Q: What chemical problem does this site on the PAS domain-containing protein from a Rhodospirillaceae bacterium pose?

A: Exposed hydrophobic side chains lie among arginines and acidic residues. A binder has to cover the greasy parts without stranding charged groups away from water or a partner. The candidate is a helical minibinder of 84 residues. All structures and outcomes here come from computation, with interface scores standing in for measured affinities.

Q: These are the sequences.

Target: MIDLKECAKSLEDAPNCLEFLQAWMRWRGEKLIASASSVRPEELGTTLDELAVLEYQPPGAVNFRLAGATQVHMMNRPLRGENLMDLTAPSDYEGRLSIARNTTSYPCGLLATWTASQASELMSPMCTLLLPVLPPVSEGPVRLYVAVDRLADLPKRNYEPLKTYPTPGERIYVDLGHGAPSDEDDFQQPPRQIAC

Starting binder: MKLREFFKDLDDEERLNAIRVLIFYIQEDYDPDGEDEEEFTEQMDKIVKAFIRVLDNPSDENWEKLFDLLEDLLEVFEKYRRRR

Modelled complex:
């Protein structure tokens, strides 16, 4: 696991994830995690196109509540109301459920890298930051906000649909002040900083 | 008041940002059941596609299509809110 300072340092080349982290920290203020009632989407600008909101519904659903326009375009599907687990390779099924369970229960964040191919055969390395947000009412599930950056030497605006679903790379939990899973419990000992 | 009149004095960047925020809040507040969920999802999909077309080519035609779809969505959203 890493802390918020280490997480921000890892995001030097991931402007959407960094802007999201900084906004999320402003929204939470002195609290452990942000609340949906404190979220200010107008602070995100174009980062909203690269954002998704999901809900973990135990034991096995991670449902999209909403997705930004670029996410819908890249996945070539509406996303809203769909279960992320139906879009997940069987080999990564338990990994994604563990992430949803851990990020909602500690709570904690997740910093991850991914690789995907686009229709033009370009490899698209990606960085994602997942952070928990309390529902606007006291009785809803914890929401998972996810920001995405497409890394490397791609054209500034590449909206081509993905050819395949992303292959997972490195994953590291982000300690928000209430702990996070040890790397031995869910992942190999990750680096203290993920290159994004 | 029509949606176009609300946006008439904004430039394209301001309009796009306002639309991003609008559809974010609508999706956050709108939690429909059954048949309403299908209609809402279909309308959102159309809006996202029209939004991407404006990002790629901000012609008057593409803007008009986006505004028409946003107005349709707001009518659906208002009916949903009154039932709740």

How do they meet?

A: Binder helix 2 lays F24 against target V39, P41, L48, L66 and Y145, while its R20 and E28 pair with target D49 and R143. Helix 3 runs past target A69, V72, H73 and P78. Each variant is built on the best design so far, the incumbent, and compared with it.

Q: How does D45M+D56E, in helix 3, fare?

A: It is far inferior by the score. Binder D45 rested on target P78 and D56 grazed target R157. Neither replacement keeps a steady contact, and the binder sits differently, so neither change can be blamed alone.

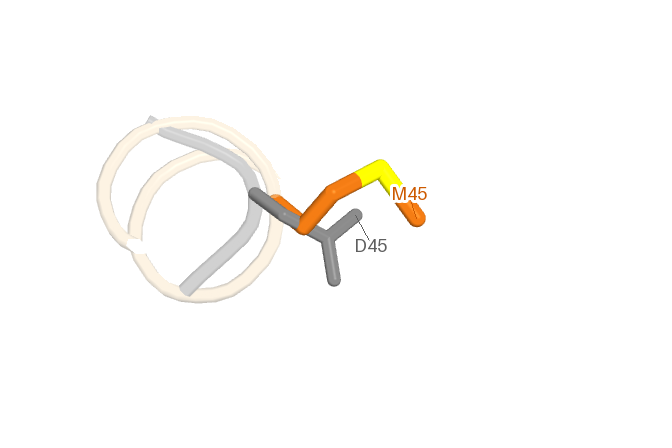
D45M, with the old binder laid onto the new pose and no target residue near enough to draw; close-ups show old side chains in gray, new ones in orange and target residues in blue. Throughout, dashed lines are the polar contacts of just the one model drawn; the discussion ignores those that don't recur across predictions.

Q: What about E37L+R81V, in helices 3 and 4?

A: This variant is predicted to bind more tightly and becomes the incumbent. Binder E37 had no stable contact, whereas L37 brushes target R80. Binder position 81 stays clear of the target before and after. So faint a contact hardly explains the gain, and the credit belongs to the pair.

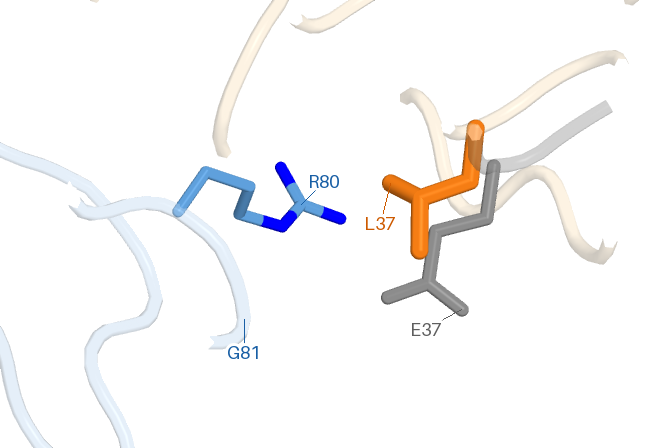
E37L beside target R80 and G81.

Q: And N17H+V48Q, in helices 2 and 3?

A: The score rates it inferior. Binder N17 skimmed target G45 and T46; H17 leans on target E42 and hydrogen-bonds to its backbone. Q48 retains valine's contacts with target A69 and V72 and bonds to the A67 backbone. However, a salt bridge from binder D31 to target R80 disappears. The new bonds may not repay that loss and the cost of taking polar groups out of water.

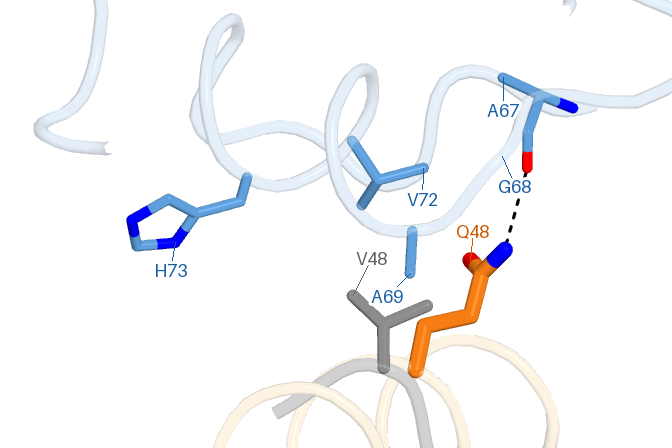
V48Q among target A67, A69, V72 and H73.

Q: What does L37I+L55A do?

A: Predicted binding is much weaker. Binder L37 and L55 only grazed target R80 and D49, respectively, and both contacts vanish. Binder D45 gains contact with target P78, but the D31 bridge breaks again. The leucines may help hold helix 3 in place, though that is an inference.

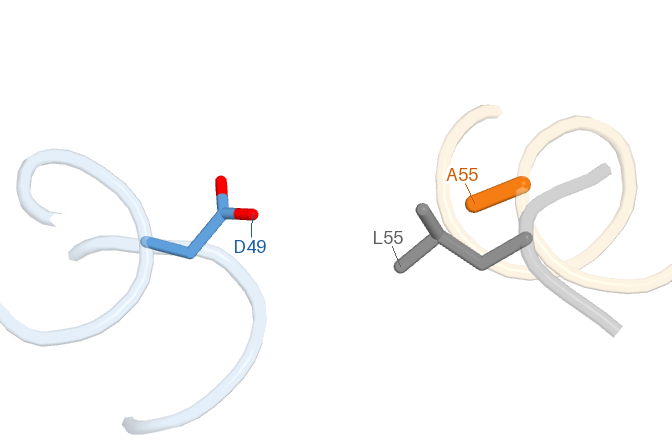
L55A near target D49.

Q: How about F24M, in helix 2?

A: It is far inferior by the score. Binder F24 nestled among target V39, P41, L48 and L66, and with methionine the binder cannot be placed reliably. Since this change comes alone, it suggests that the patch needs a broad, rigid ring, which a flexible hydrophobic chain does not replace.

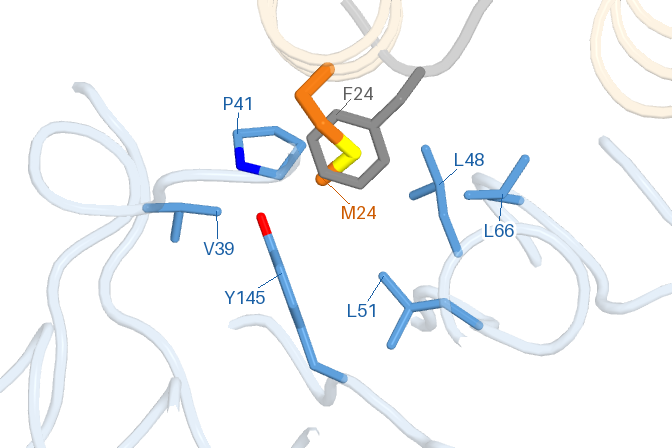
F24M amid target V39, P41, L48, L51, L66 and Y145.

Q: What happens with T41N, in helix 3?

A: Tighter binding is predicted, so it is carried forward. Binder T41 lay against target P78. N41 preserves that contact and adds a hydrogen bond to the backbone of target R80. Its amide reaches farther than threonine's hydroxyl, which probably lets it meet this loop.

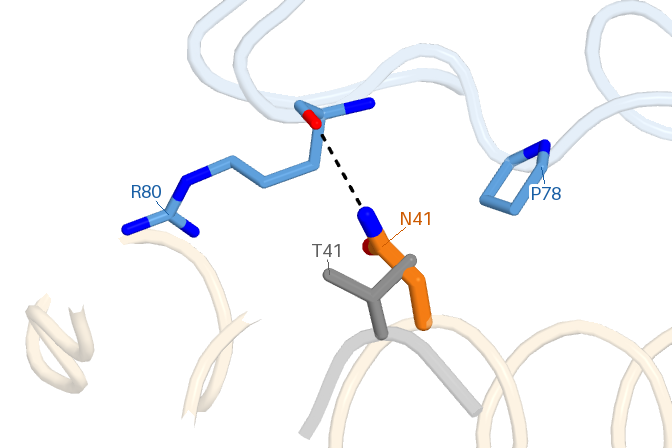
T41N beside target P78 and R80.

Q: How does Y25F+F51M compare?

A: It scores as far inferior. Binder Y25 covered target P41 and hydrogen-bonded to E42; phenylalanine keeps the cover but lacks the hydroxyl for the bond. Binder F51 sat against target A69, whereas M51 merely brushes A69 and D49. Either loss could matter.

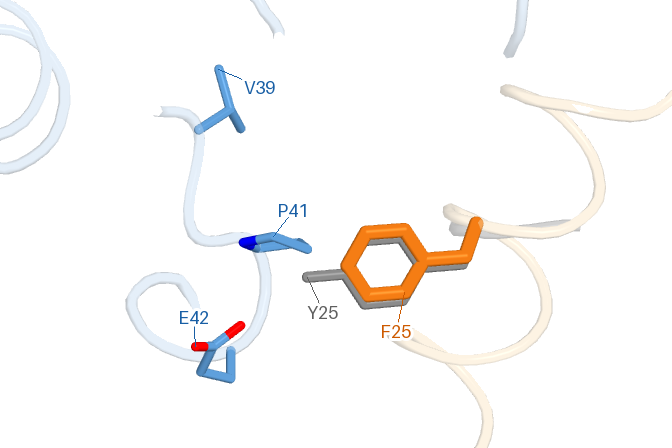
Y25F next to target V39, P41 and E42.

Q: And R20Y+Y25E, both in helix 2?

A: This one is predicted to bind far more weakly. Binder R20 lay along target T46, L48 and D49, forming a salt bridge with D49, while Y25 engaged P41 and E42. No dependable arrangement emerges for the variant. Removing a positive charge and adding a negative one near two target acids is a plausible cause.

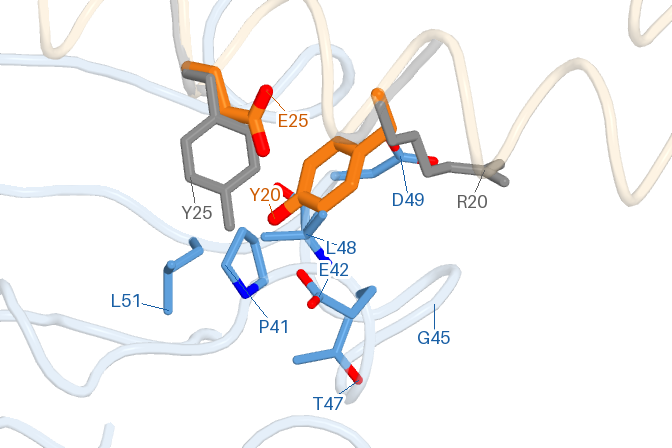
R20Y+Y25E laid onto the earlier design's pose, near target P41, E42, L48 and D49.

Q: What comes of Y25F+N41D?

A: By the score it is greatly inferior. The modelled placement is too uncertain to read new contacts. Binder F25 cannot bond to target E42 as tyrosine did, and D41 lacks the hydrogen-bond donor that N41 may use at the target R80 backbone. Their shares of the loss are unresolved.

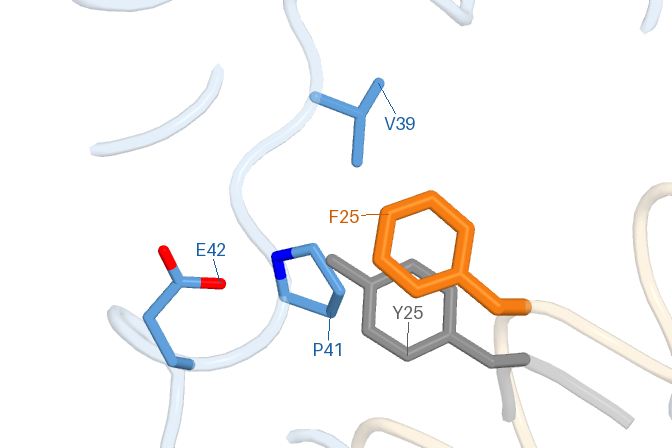
Y25F with target V39, P41 and E42.

Q: Where does F24H+L37R land?

A: Its predicted binding is much weaker. Binder F24 covered the hydrophobic patch, and L37 lightly met target R80 and G81; the variant finds no convincing fit. Histidine is smaller and more polar than phenylalanine, and the added arginine could repel target R80, so both changes are suspect.

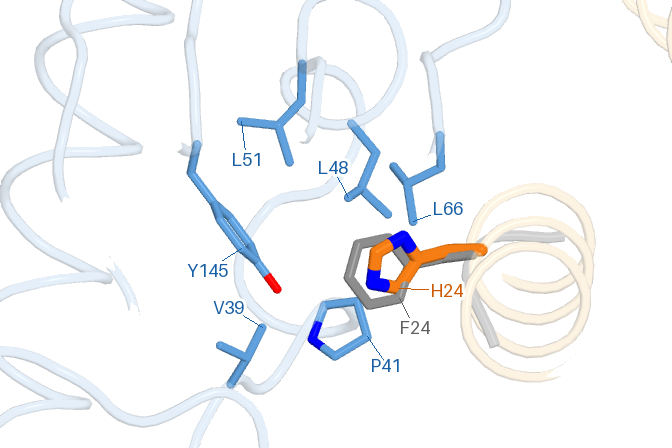
F24H laid onto the earlier design's pose, among target V39, P41, L48, L66 and Y145.

Q: What of N17F+Q27G, in helix 2?

A: The variant is far inferior by the score. Binder F17 settles against target E42 and G45, where N17 only skimmed G45 and T46. G27 keeps the backbone hydrogen bond with target R80 but loses glutamine's contact with L66. Glycine also tends to loosen helices, which may add to the cost.

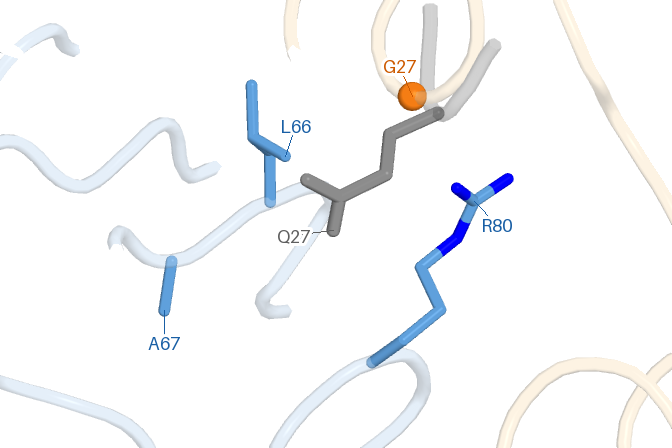
Q27G near target L66, A67 and R80.

Q: How does R20T+F51I do?

A: Much weaker binding is predicted. Of arginine's partners, binder T20 keeps only target L48, forfeiting the D49 salt bridge, and I51 loses phenylalanine's contact with target A69. The binder shifts: its N17, V21 and Y25 gain contacts, but Q27 and Y30 lose backbone bonds with target R80, as does E28 with R65. The shorter side chains apparently cannot hold the original alignment.

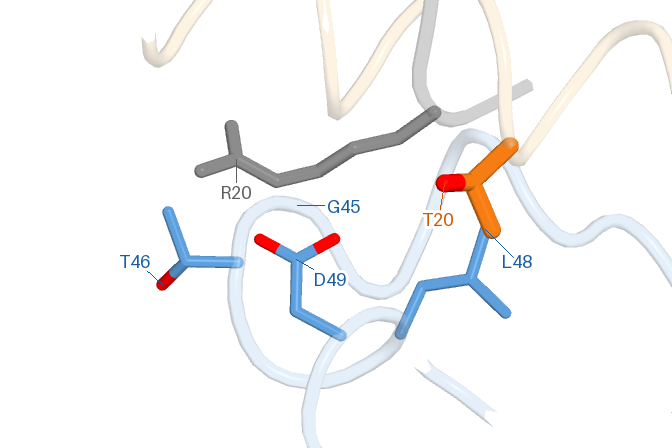
R20T beside target G45, T46, L48 and D49.

Q: And K79E, in helix 4?

A: The score is essentially unchanged, and the incumbent stays. Neither lysine nor glutamate at this binder position engages the target, which probably explains why reversing the charge is tolerated.

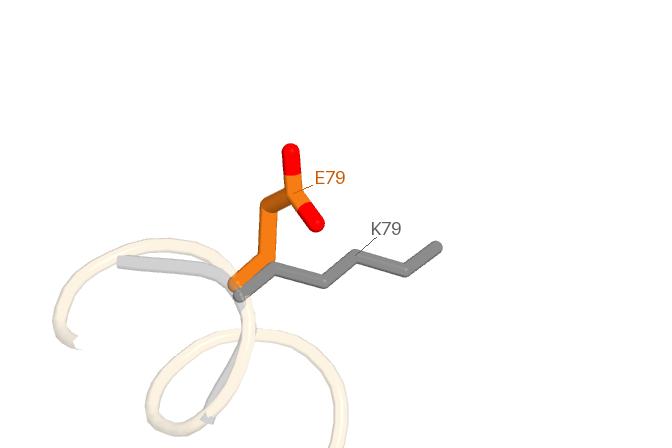
K79E, with no target residue close enough to draw.

Q: What is the result of F40N+F51Y, in helix 3?

A: It is predicted to bind far more weakly. Binder F40 lay against target R80, which N40 hardly reaches. Y51 keeps the contact with target A69 and adds a hydrogen bond to D49, and binder N41 gains one to R80. Yet binder Y25 loses its bond to target E42, and Q27 and D31 lose their links to R80. The phenyl ring at 40 may help position that arginine, though this pair cannot isolate the effect.

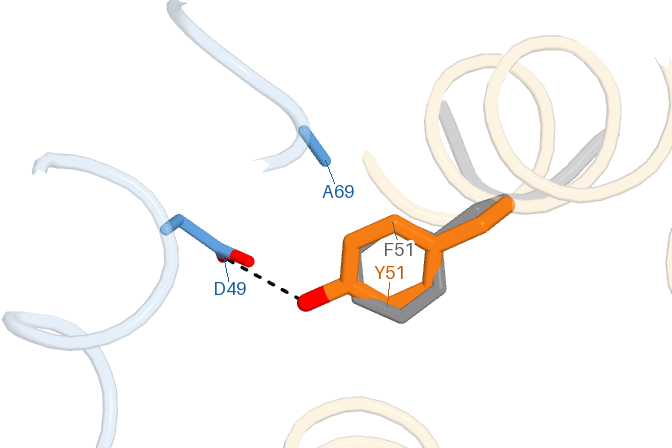
F51Y beside target D49 and A69.

Q: How about R20K+L37E?

A: The score marks it as far inferior. Binder K20 retains the salt bridge to target D49 and the L48 contact but loses T46, while E37 gives up leucine's light touch on target R80 and G81. Binder F24, Q27 and E28 gain contacts, but the Q27 and D31 links to target R80 go, along with N41's contact with P78. Preserving the D49 bridge is evidently not enough.

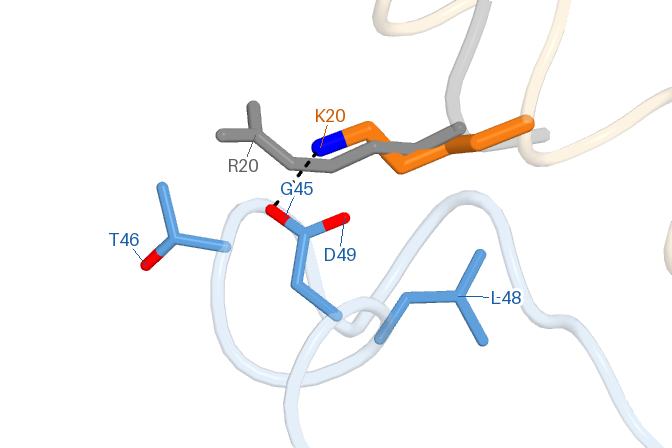
R20K near target G45, T46, L48 and D49.

Q: What does I26V, in helix 2, do?

A: Predicted binding stays about level, so the change is not kept. Neither side chain has a lasting target contact, and the binder seems to tolerate losing a methyl group there.

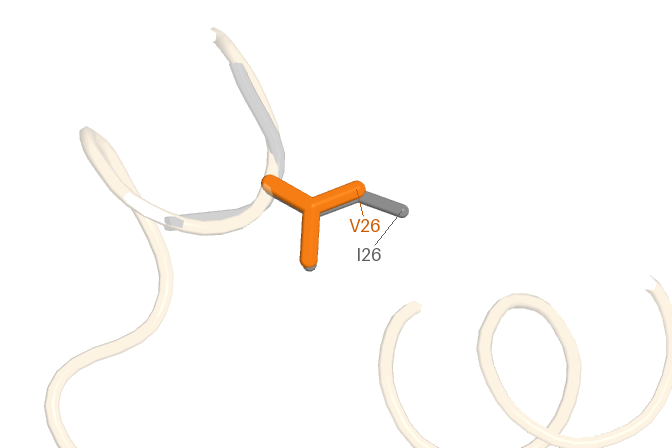
I26V, with no target residue within drawing range.

Q: And E28I+D45M, in helices 2 and 3?

A: This variant is superior by the score and becomes the incumbent. Binder I28 trades glutamate's salt bridge with target R143 for hydrophobic contact with V53 and L66, keeping the backbone bond with R65. Binder D45 had no steady partner in the previous incumbent, whereas M45 lies against target V72, R77 and P78. Binder Q27 and Y30 also gain backbone bonds with target R65.

Extra buried nonpolar surface is a likely reason, but neither change is isolated. D45M also appeared in the far inferior variant with D56E, so its effect may depend on the surrounding sequence and pose.

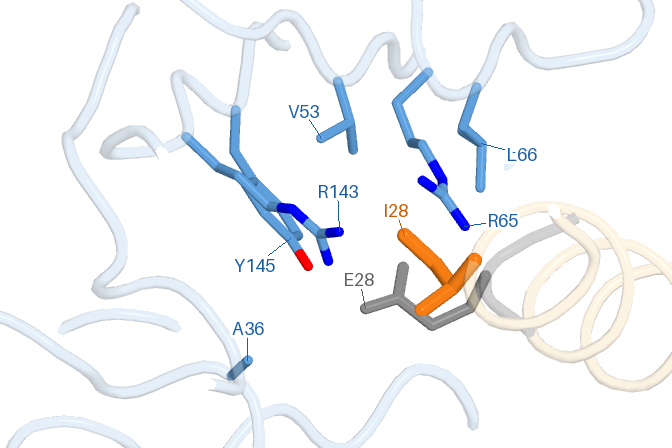
E28I among target V53, R65, L66, R143 and Y145.

Q: Which design is best overall?

A: That one, carrying E28I+E37L+T41N+D45M+R81V. It is predicted to bind far more tightly than the start, and its interface is modelled with confidence.

Final binder: MKLREFFKDLDDEERLNAIRVLIFYIQIDYDPDGEDLEEFNEQMMKIVKAFIRVLDNPSDENWEKLFDLLEDLLEVFEKYVRRR

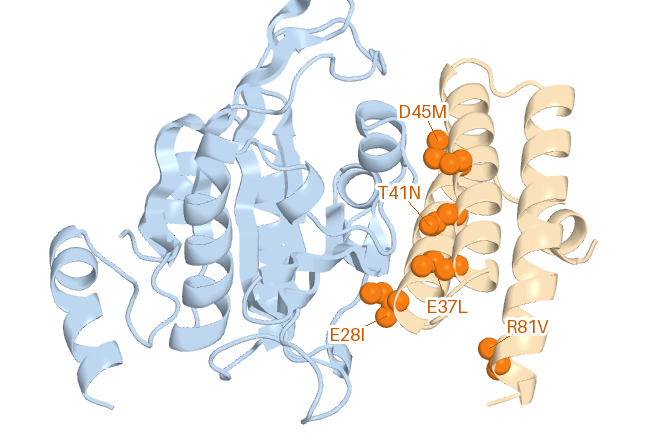
The final complex, with the target in pale blue, the binder in pale orange and side chains that differ from the start as orange spheres.

Q: What does this target want from a binder?

A: On helix 2, the predictions favor phenylalanine at binder position 24, covering target V39, P41, L48, L66 and Y145. Around it they favor R20, which lies along the surface and pairs with target D49, Y25 with its ring on P41 and hydroxyl toward E42, and Q27 against L66.

Target R80 is best surrounded by the binder's F40 ring, D31 carboxylate and N41 amide, with backbone bonds from Q27 and Y30. Hydrophobic I28 and M45 are favored as a pair, as are L37 and V81. Binder V48, F51 and I52 supply nonpolar cover around target A69, V72 and H73.

The predictions argue against replacing F24, even with another hydrophobic residue. With less certainty, because the changes came in pairs, they discourage altering R20 or F51, removing the Y25 hydroxyl and adding hydrogen bonds at the expense of the network around target R80. Changes away from the interface, at binder positions 26 and 79, make little predicted difference.